# Side-chain replacements in a nanobody against a nuclear transport factor 2 family protein

The target is a nuclear transport factor 2 family protein from Congregibacter sp.

Target sequence: MSNADSHLEVAKRFLNALNNNDGDEVRAVYHPDATIWHSFHPGGYQSIDDNVKTLNWMHRKLPKLSYNIVRLESLADGYLQQHVLRGEMEDGTAVELYACAICTVKDGRIHKLEEYLDPSQVAALQN

Starting nanobody, numbered sequentially along the chain: QVQLQESGGGLVQAGGSLRLSCAASGNIDEILSEGWYRQAPGKEREFVAAIFLLRFPFYADSVKGRFTISRDNAKNTVYLQMNSLKPEDTAVYYCASELTEYWGQGTQVTVSS

Co-folded model of the target and the binder:
Amino acid sequence: MSNADSHLEVAKRFLNALNNNDGDEVRAVYHPDATIWHSFHPGGYQSIDDNVKTLNWMHRKLPKLSYNIVRLESLADGYLQQHVLRGEMEDGTAVELYACAICTVKDGRIHKLEEYLDPSQVAALQN
Amino acid sequence: QVQLQESGGGLVQAGGSLRLSCAASGNIDEILSEGWYRQAPGKEREFVAAIFLLRFPFYADSVKGRFTISRDNAKNTVYLQMNSLKPEDTAVYYCASELTEYWGQGTQVTVSS
């Protein structure tokens, strides 16, 4: 398996865990030293525990939640993922959050996750 | 199963400050989003500020730089510090939890010129 193939296998493993709300698998895909960053809080990092709690919460608030790949590309030390997070609020309102993530892979696990999305998309869930 | 109790509203002159409080009780262990909305007479309720995961703040553009949301985790209380108040900030302010799932009864904030 090439380095490129191994990076994309990590990405697909992570995507499957996210879509199934599988917190144990999410933890297994992260390197223990992973850093998790989101553009809507540029000054801070999210812990793996908080990332799993957030995923669980999102599945509760958006029961049809799914991550839909637009583009997945291997990079020299990881991968780039463009996706649309789709779901419905309890009142039936459709949700679409467009994001781009750049991940670094180390020892077959995600060592760095940097997600870019418009903070106004996240704030709109508050409505 | 979540009860929210606001306090701290009142009358203040433009340029002044108020601090709103929202105490949460009941089944609160799984709450990740706590925040404030406001509704002026004849207008729709609008988002003001929220704190996520007990520590990550989000603000509406209209209040950024003037309002600060914070949390006392030991008291399960969320605060909204409102500075540089303007007449257009006049509204009933509502505490909300889990986005718009749970609501307090509201507290009036009136900003006079």

Every structure and outcome described here is a computational prediction rather than an experimental finding.

## 1. Phe52 to Ile

Relative to the starting design, Phe52 to Ile in CDR2 is predicted to strongly disfavor complex formation. The phenyl ring rests on the target's helical residues Thr54 and Trp57, whereas the mutant cannot be placed reliably. In this background, the smaller, branched side chain may cover that surface poorly.

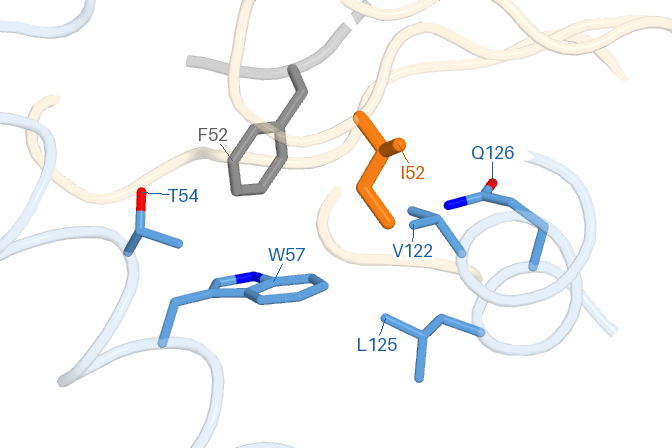
Phe52 to Ile, with the old side chain gray, the new one orange, and target Thr54, Trp57 and Val122 blue. These views use one predicted model apiece and draw its polar contacts as dashes; the text goes by what most predictions agree on, which may be fewer bonds.

## 2. Glu30 to Asp, Leu32 to Val, Phe56 to Ser and Phe58 to Asn

For these four replacements in CDR1 and CDR2, predicted binding is sharply down. Originally, the Glu30 backbone hydrogen-bonds to target Arg60, Leu32 lies against target Lys53 and Trp57, and the two phenylalanines cover target Phe40, His41 and Val122. No dependable complex emerges, and the loss cannot be assigned to any one replacement.

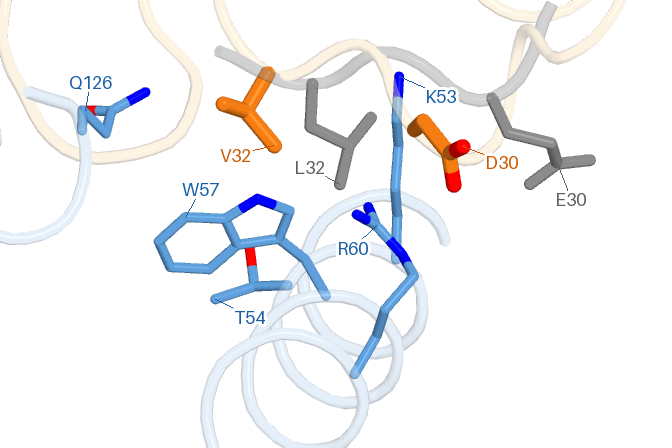
Leu32 to Val and Glu30 to Asp, with target Lys53, Trp57 and Arg60.

## 3. Glu98 to Asp

With Glu98 to Asp in CDR3, the nanobody is expected to bind worse. Glu98 touches and hydrogen-bonds to target Trp57, while its backbone bonds to target Lys61. Aspartate keeps the charge but is one methylene shorter and may fall short of the indole, although the mutant's pose is uncertain.

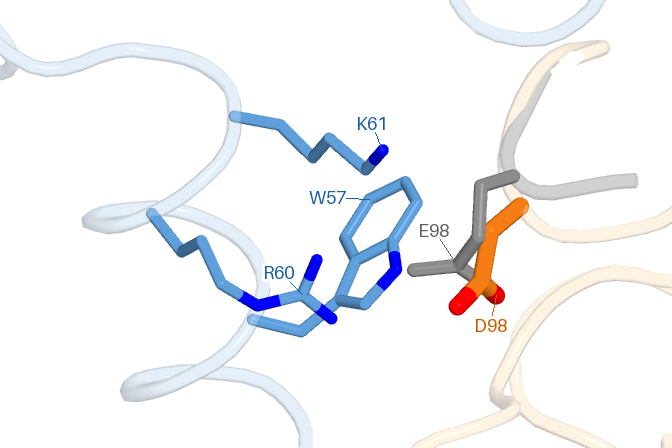
Glu98 to Asp, with target Trp57, Arg60 and Lys61.

## 4. Phe58 to Asn

The Phe58 to Asn mutant is modelled as a worse binder than the running best. This CDR2 ring lies against target Phe40 and Val122, and without it the nanobody finds no convincing placement. With the surrounding loops as they stand, a small amide probably cannot make up for that hydrophobic contact.

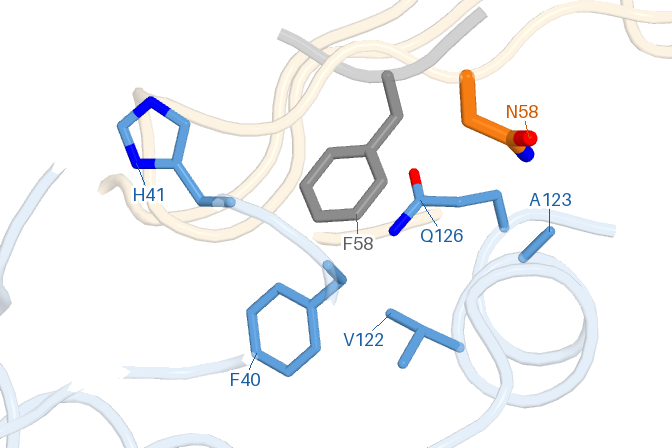
Phe58 to Asn, with target Phe40, Val122 and Ala123.

## 5. Phe52 to Tyr and Phe56 to Tyr

This pair of CDR2 replacements is computed to be strongly affinity-lowering. Phe52 meets target Thr54 and Trp57, and Phe56 meets His41 in a target loop. An added hydroxyl could be crowded or buried without a partner at either site, but there is no trustworthy structure to show which.

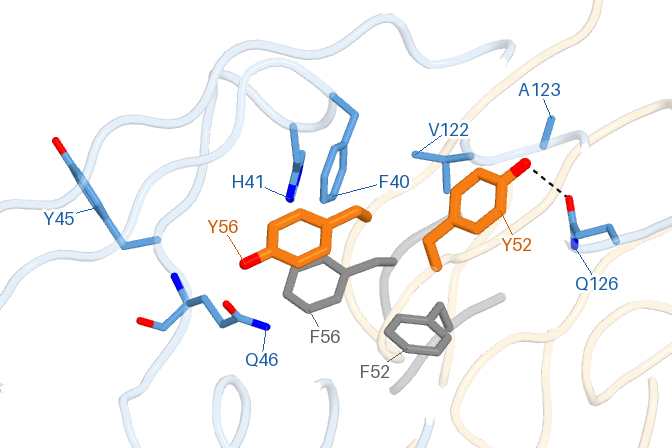
Phe52 to Tyr and Phe56 to Tyr, with target Phe40, His41 and Val122.

## 6. Ser33 to Lys

With Ser33 to Lys in CDR1, the nanobody is predicted to bind far less tightly. Ser33 sits against target Trp57 and hydrogen-bonds to target Gln126. The mutant has no well-defined binding mode, perhaps because a long, positively charged side chain does not fit between them.

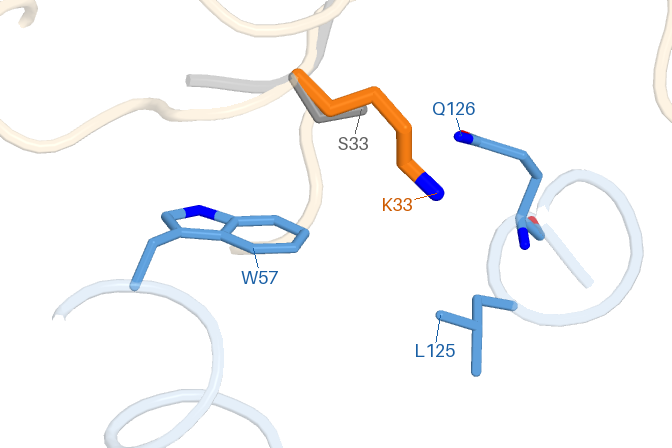
Ser33 to Lys laid onto the earlier design's pose, with target Trp57, Leu125 and Gln126.

## 7. Leu32 to Val

Relative to the running best, Leu32 to Val in CDR1 is predicted to favor complex formation. Valine keeps the contacts with target Lys53 and Trp57, and the backbones of binder Asp29 and Ile31 gain hydrogen bonds to that lysine, although binder Glu98 no longer leans on the tryptophan. The shorter side chain may let CDR1 settle closer to the helix. This mutant becomes the running best.

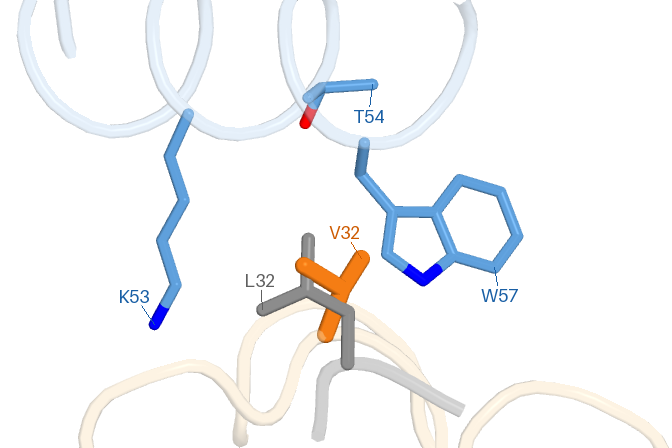
Leu32 to Val, with target Lys53, Thr54 and Trp57.

## 8. Glu34 to Asn and Phe56 to Leu

For these two replacements, computed binding falls steeply. Glu34 in CDR1 has no persistent target contact, while Phe56 in CDR2 rests on target His41. The mutant cannot be positioned with confidence, so lost aromatic contact and an indirect effect on loop shape both remain possible.

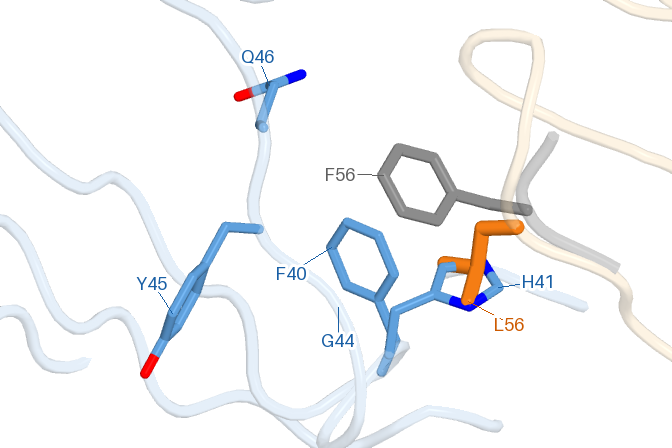
Phe56 to Leu laid onto the earlier design's pose, with target Phe40, His41 and Tyr45.

## 9. Ser33 to Ile

With Ser33 to Ile in place, the nanobody is expected to bind much worse. Serine lies against target Trp57, and isoleucine yields no reliable complex. Together with the lysine result, this suggests that the site tolerates bulk poorly, whether charged or hydrophobic.

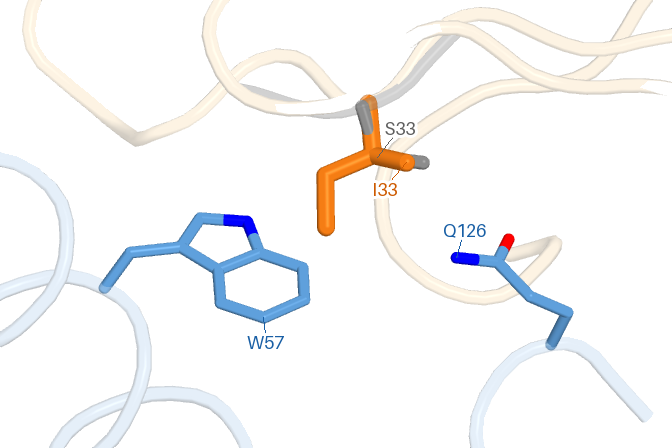
Ser33 to Ile laid onto the earlier design's pose, with target Trp57 and Gln126.

## 10. Ala50 to Gly, Ile51 to Val, Phe52 to Ile and Thr100 to Arg

This quadruple mutant is modelled as a better binder and becomes the running best. In CDR3, Thr100 only grazes target Gln126, whereas Arg100 hydrogen-bonds to the backbone of target Leu125 and Gln126 and lies against Asn127. In CDR2, position 50 still only brushes the target, position 51 makes no lasting contact, and Ile52 keeps the contact with target Trp57. Binder Phe58 trades target Phe40 for Ala123, and binder Leu53 leaves target Asp50.

Arginine suits the exposed carbonyls at a helix end and may explain the gain, but no mutant isolates it. Ile52, unfavorable alone in the starting design, is accommodated in this setting.

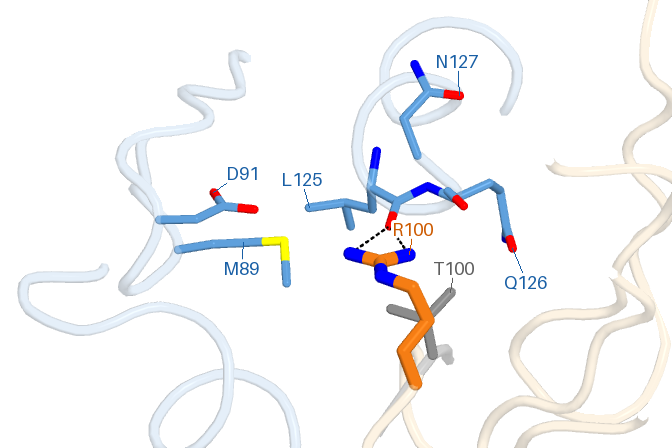
Thr100 to Arg, with target Leu125, Gln126 and Asn127.

## 11. Ser33 to Asp and Phe58 to Asn

Together, these replacements are computed to be affinity-enhancing, and both are carried forward. Asp33 stays against target Trp57 and adds a hydrogen bond to it. Phe58 spans target Pro119, Val122, Ala123 and Gln126, whereas Asn58 touches that alanine and hydrogen-bonds to its backbone and to the glutamine. The binder backbone also gains bonds to target Arg60 and Gln126, while CDR3 loses some contacts, including the bond from Glu98 to target Trp57.

Since Asn58 is unfavorable in the starting design, its value here probably depends on Asp33 or the intervening replacements.

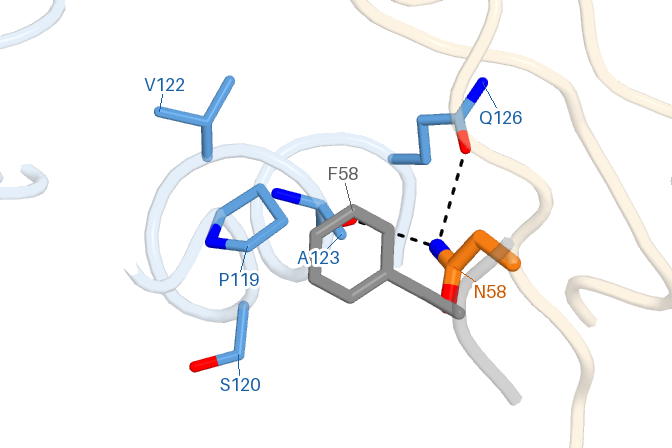
Phe58 to Asn, with target Pro119, Val122, Ala123 and Gln126.

## 12. Leu99 to Ile

With Leu99 to Ile in CDR3, the nanobody is predicted to bind far less tightly. Leucine nestles among target Trp57, Lys61, Leu125 and Gln126, while isoleucine meets only Thr54 and Trp57. The nanobody shifts, CDR1 loses its backbone bonds to target Lys53 and Arg60, and binder Glu30 approaches the like-charged target Asp50. Branching nearer the backbone apparently spoils the fit between the helices.

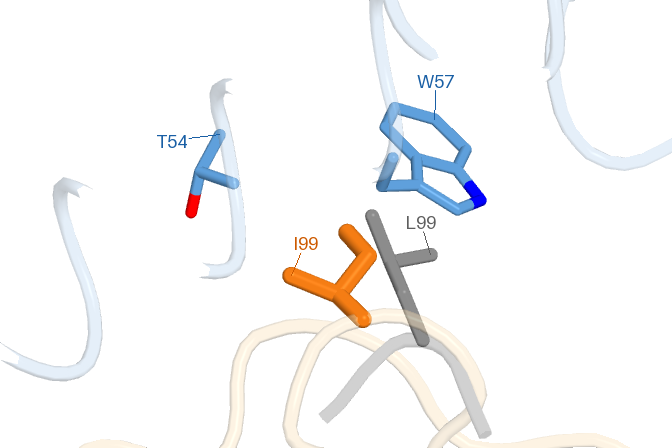
Leu99 to Ile, with the old binder laid onto the new pose beside target Thr54 and Trp57.

## 13. Leu99 to Ser

Relative to the running best, Leu99 to Ser is predicted to strongly disfavor complex formation. No credible pose remains. Small, polar serine presumably leaves the space between target Trp57 and Leu125 unfilled, so both mutants at this position point to a need for leucine's size and shape.

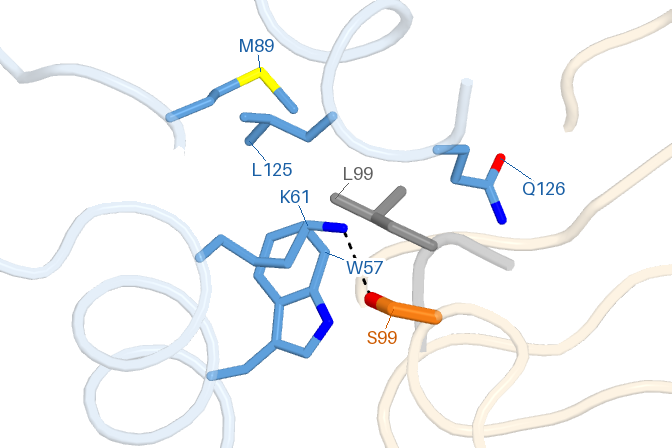
Leu99 to Ser, with target Trp57, Lys61, Met89 and Leu125.

## 14. Gly50 to His

For Gly50 to His in CDR2, predicted binding is down. Glycine scarcely reaches target Gln126, whereas histidine presses against it and forms a hydrogen bond. However, the backbones of binder Glu34 and Val51 lose their bonds to that glutamine, and binder Ile31 loses its bond to target Lys53. The ring may displace interactions worth more than those it adds.

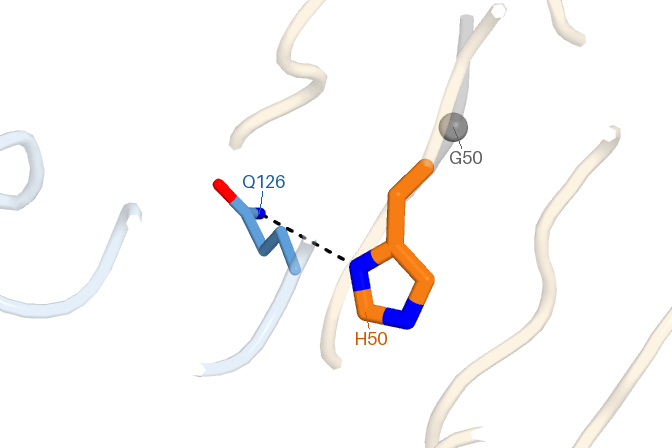
Gly50 to His, with target Gln126.

## 15. Arg55 to Val

With Arg55 to Val in CDR2, the nanobody is expected to bind better, and the replacement is kept. Arginine hydrogen-bonds to target His38 and lies along His41 and Gln46. Valine instead sits against target Phe40 and His41, and binder Glu98 regains its bond to target Trp57. A compact hydrophobic group seems to suit this aromatic loop better than a flexible, charged one.

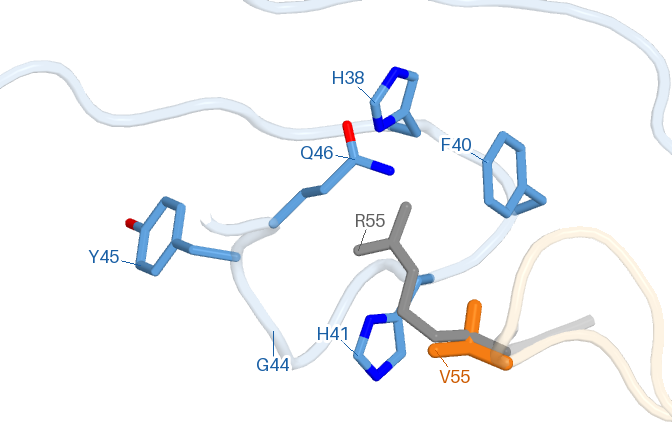
Arg55 to Val, with target His38, Phe40, His41 and Gln46.

## 16. Glu30 to Asp and Asp33 to Ala

This CDR1 double mutant is modelled as a far worse binder than the running best. Position 30 loses its backbone bond to target Arg60 and only skims the helix. Ala33 still touches target Trp57 but cannot hydrogen-bond to it. A new salt bridge from binder Glu101 to target Arg60 apparently does not compensate, and either replacement could be responsible.

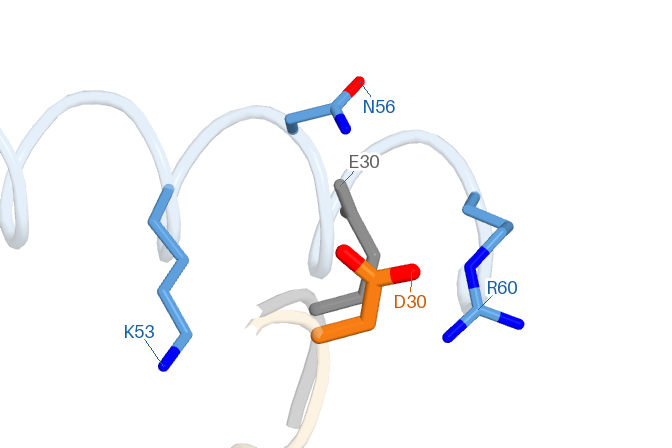
Glu30 to Asp, with target Lys53, Asn56 and Arg60.

## 17. Asn58 to Asp

Asn58 to Asp in CDR2 is computed to be strongly affinity-lowering. Asparagine bonds to the target's Ala123 backbone and Gln126, whereas aspartate holds no stable contact and the nanobody shifts. The likely reason is that an amide can donate a hydrogen bond to a backbone carbonyl, while a carboxylate can offer neither that bond nor phenylalanine's nonpolar surface.

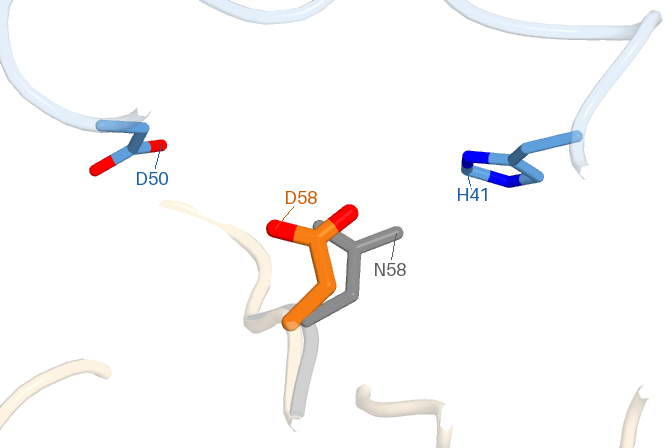
Asn58 to Asp, with the old binder laid onto the new pose beside target His41 and Asp50.

## What the target wants from a binder

The best design overall is mutant 15, which has a confidently modelled interface and is predicted to bind far better than the start. It carries Val32, Asp33, Gly50, Val51, Ile52, Val55, Asn58 and Arg100.

Final sequence: QVQLQESGGGLVQAGGSLRLSCAASGNIDEIVDEGWYRQAPGKEREFVAGVILLVFPNYADSVKGRFTISRDNAKNTVYLQMNSLKPEDTAVYYCASELREYWGQGTQVTVSS

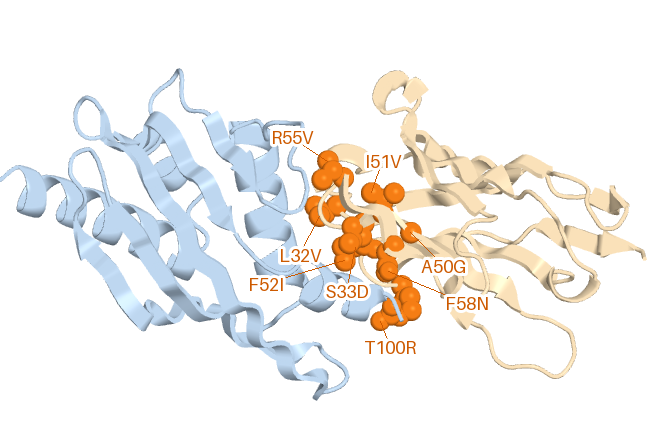
The final complex, with the target pale blue, the binder pale orange and side chains that differ from the start as orange spheres.

The predictions favor a binder that surrounds target Trp57 and Gln126. Along the tryptophan's helix, they favor a compact Val32, hydrogen-bonding carboxylates at binder positions 33 and 98 (the longer glutamate at 98), and a CDR1 backbone within reach of target Lys53 and Arg60. Binder Leu99 and Ile52 supply nonpolar contact with both helices.

Around the glutamine, the favored design offers hydrogen-bond donors, Asn58 and Arg100, to the target backbone, although both arrive with other replacements. Framework Tyr37 and Phe47 also meet the glutamine, and Gly50 appears to leave it room. Against target Phe40 and His41, the predictions prefer a small hydrophobic residue at binder position 55, alongside the retained Phe56.

They disfavor bulk at binder positions 33 and 50, aspartate at 58 or 98, and isoleucine or serine at 99. Preferences at 52 and 58 appear to depend on the rest of the binder, so a replacement rejected in one background can merit retesting in another.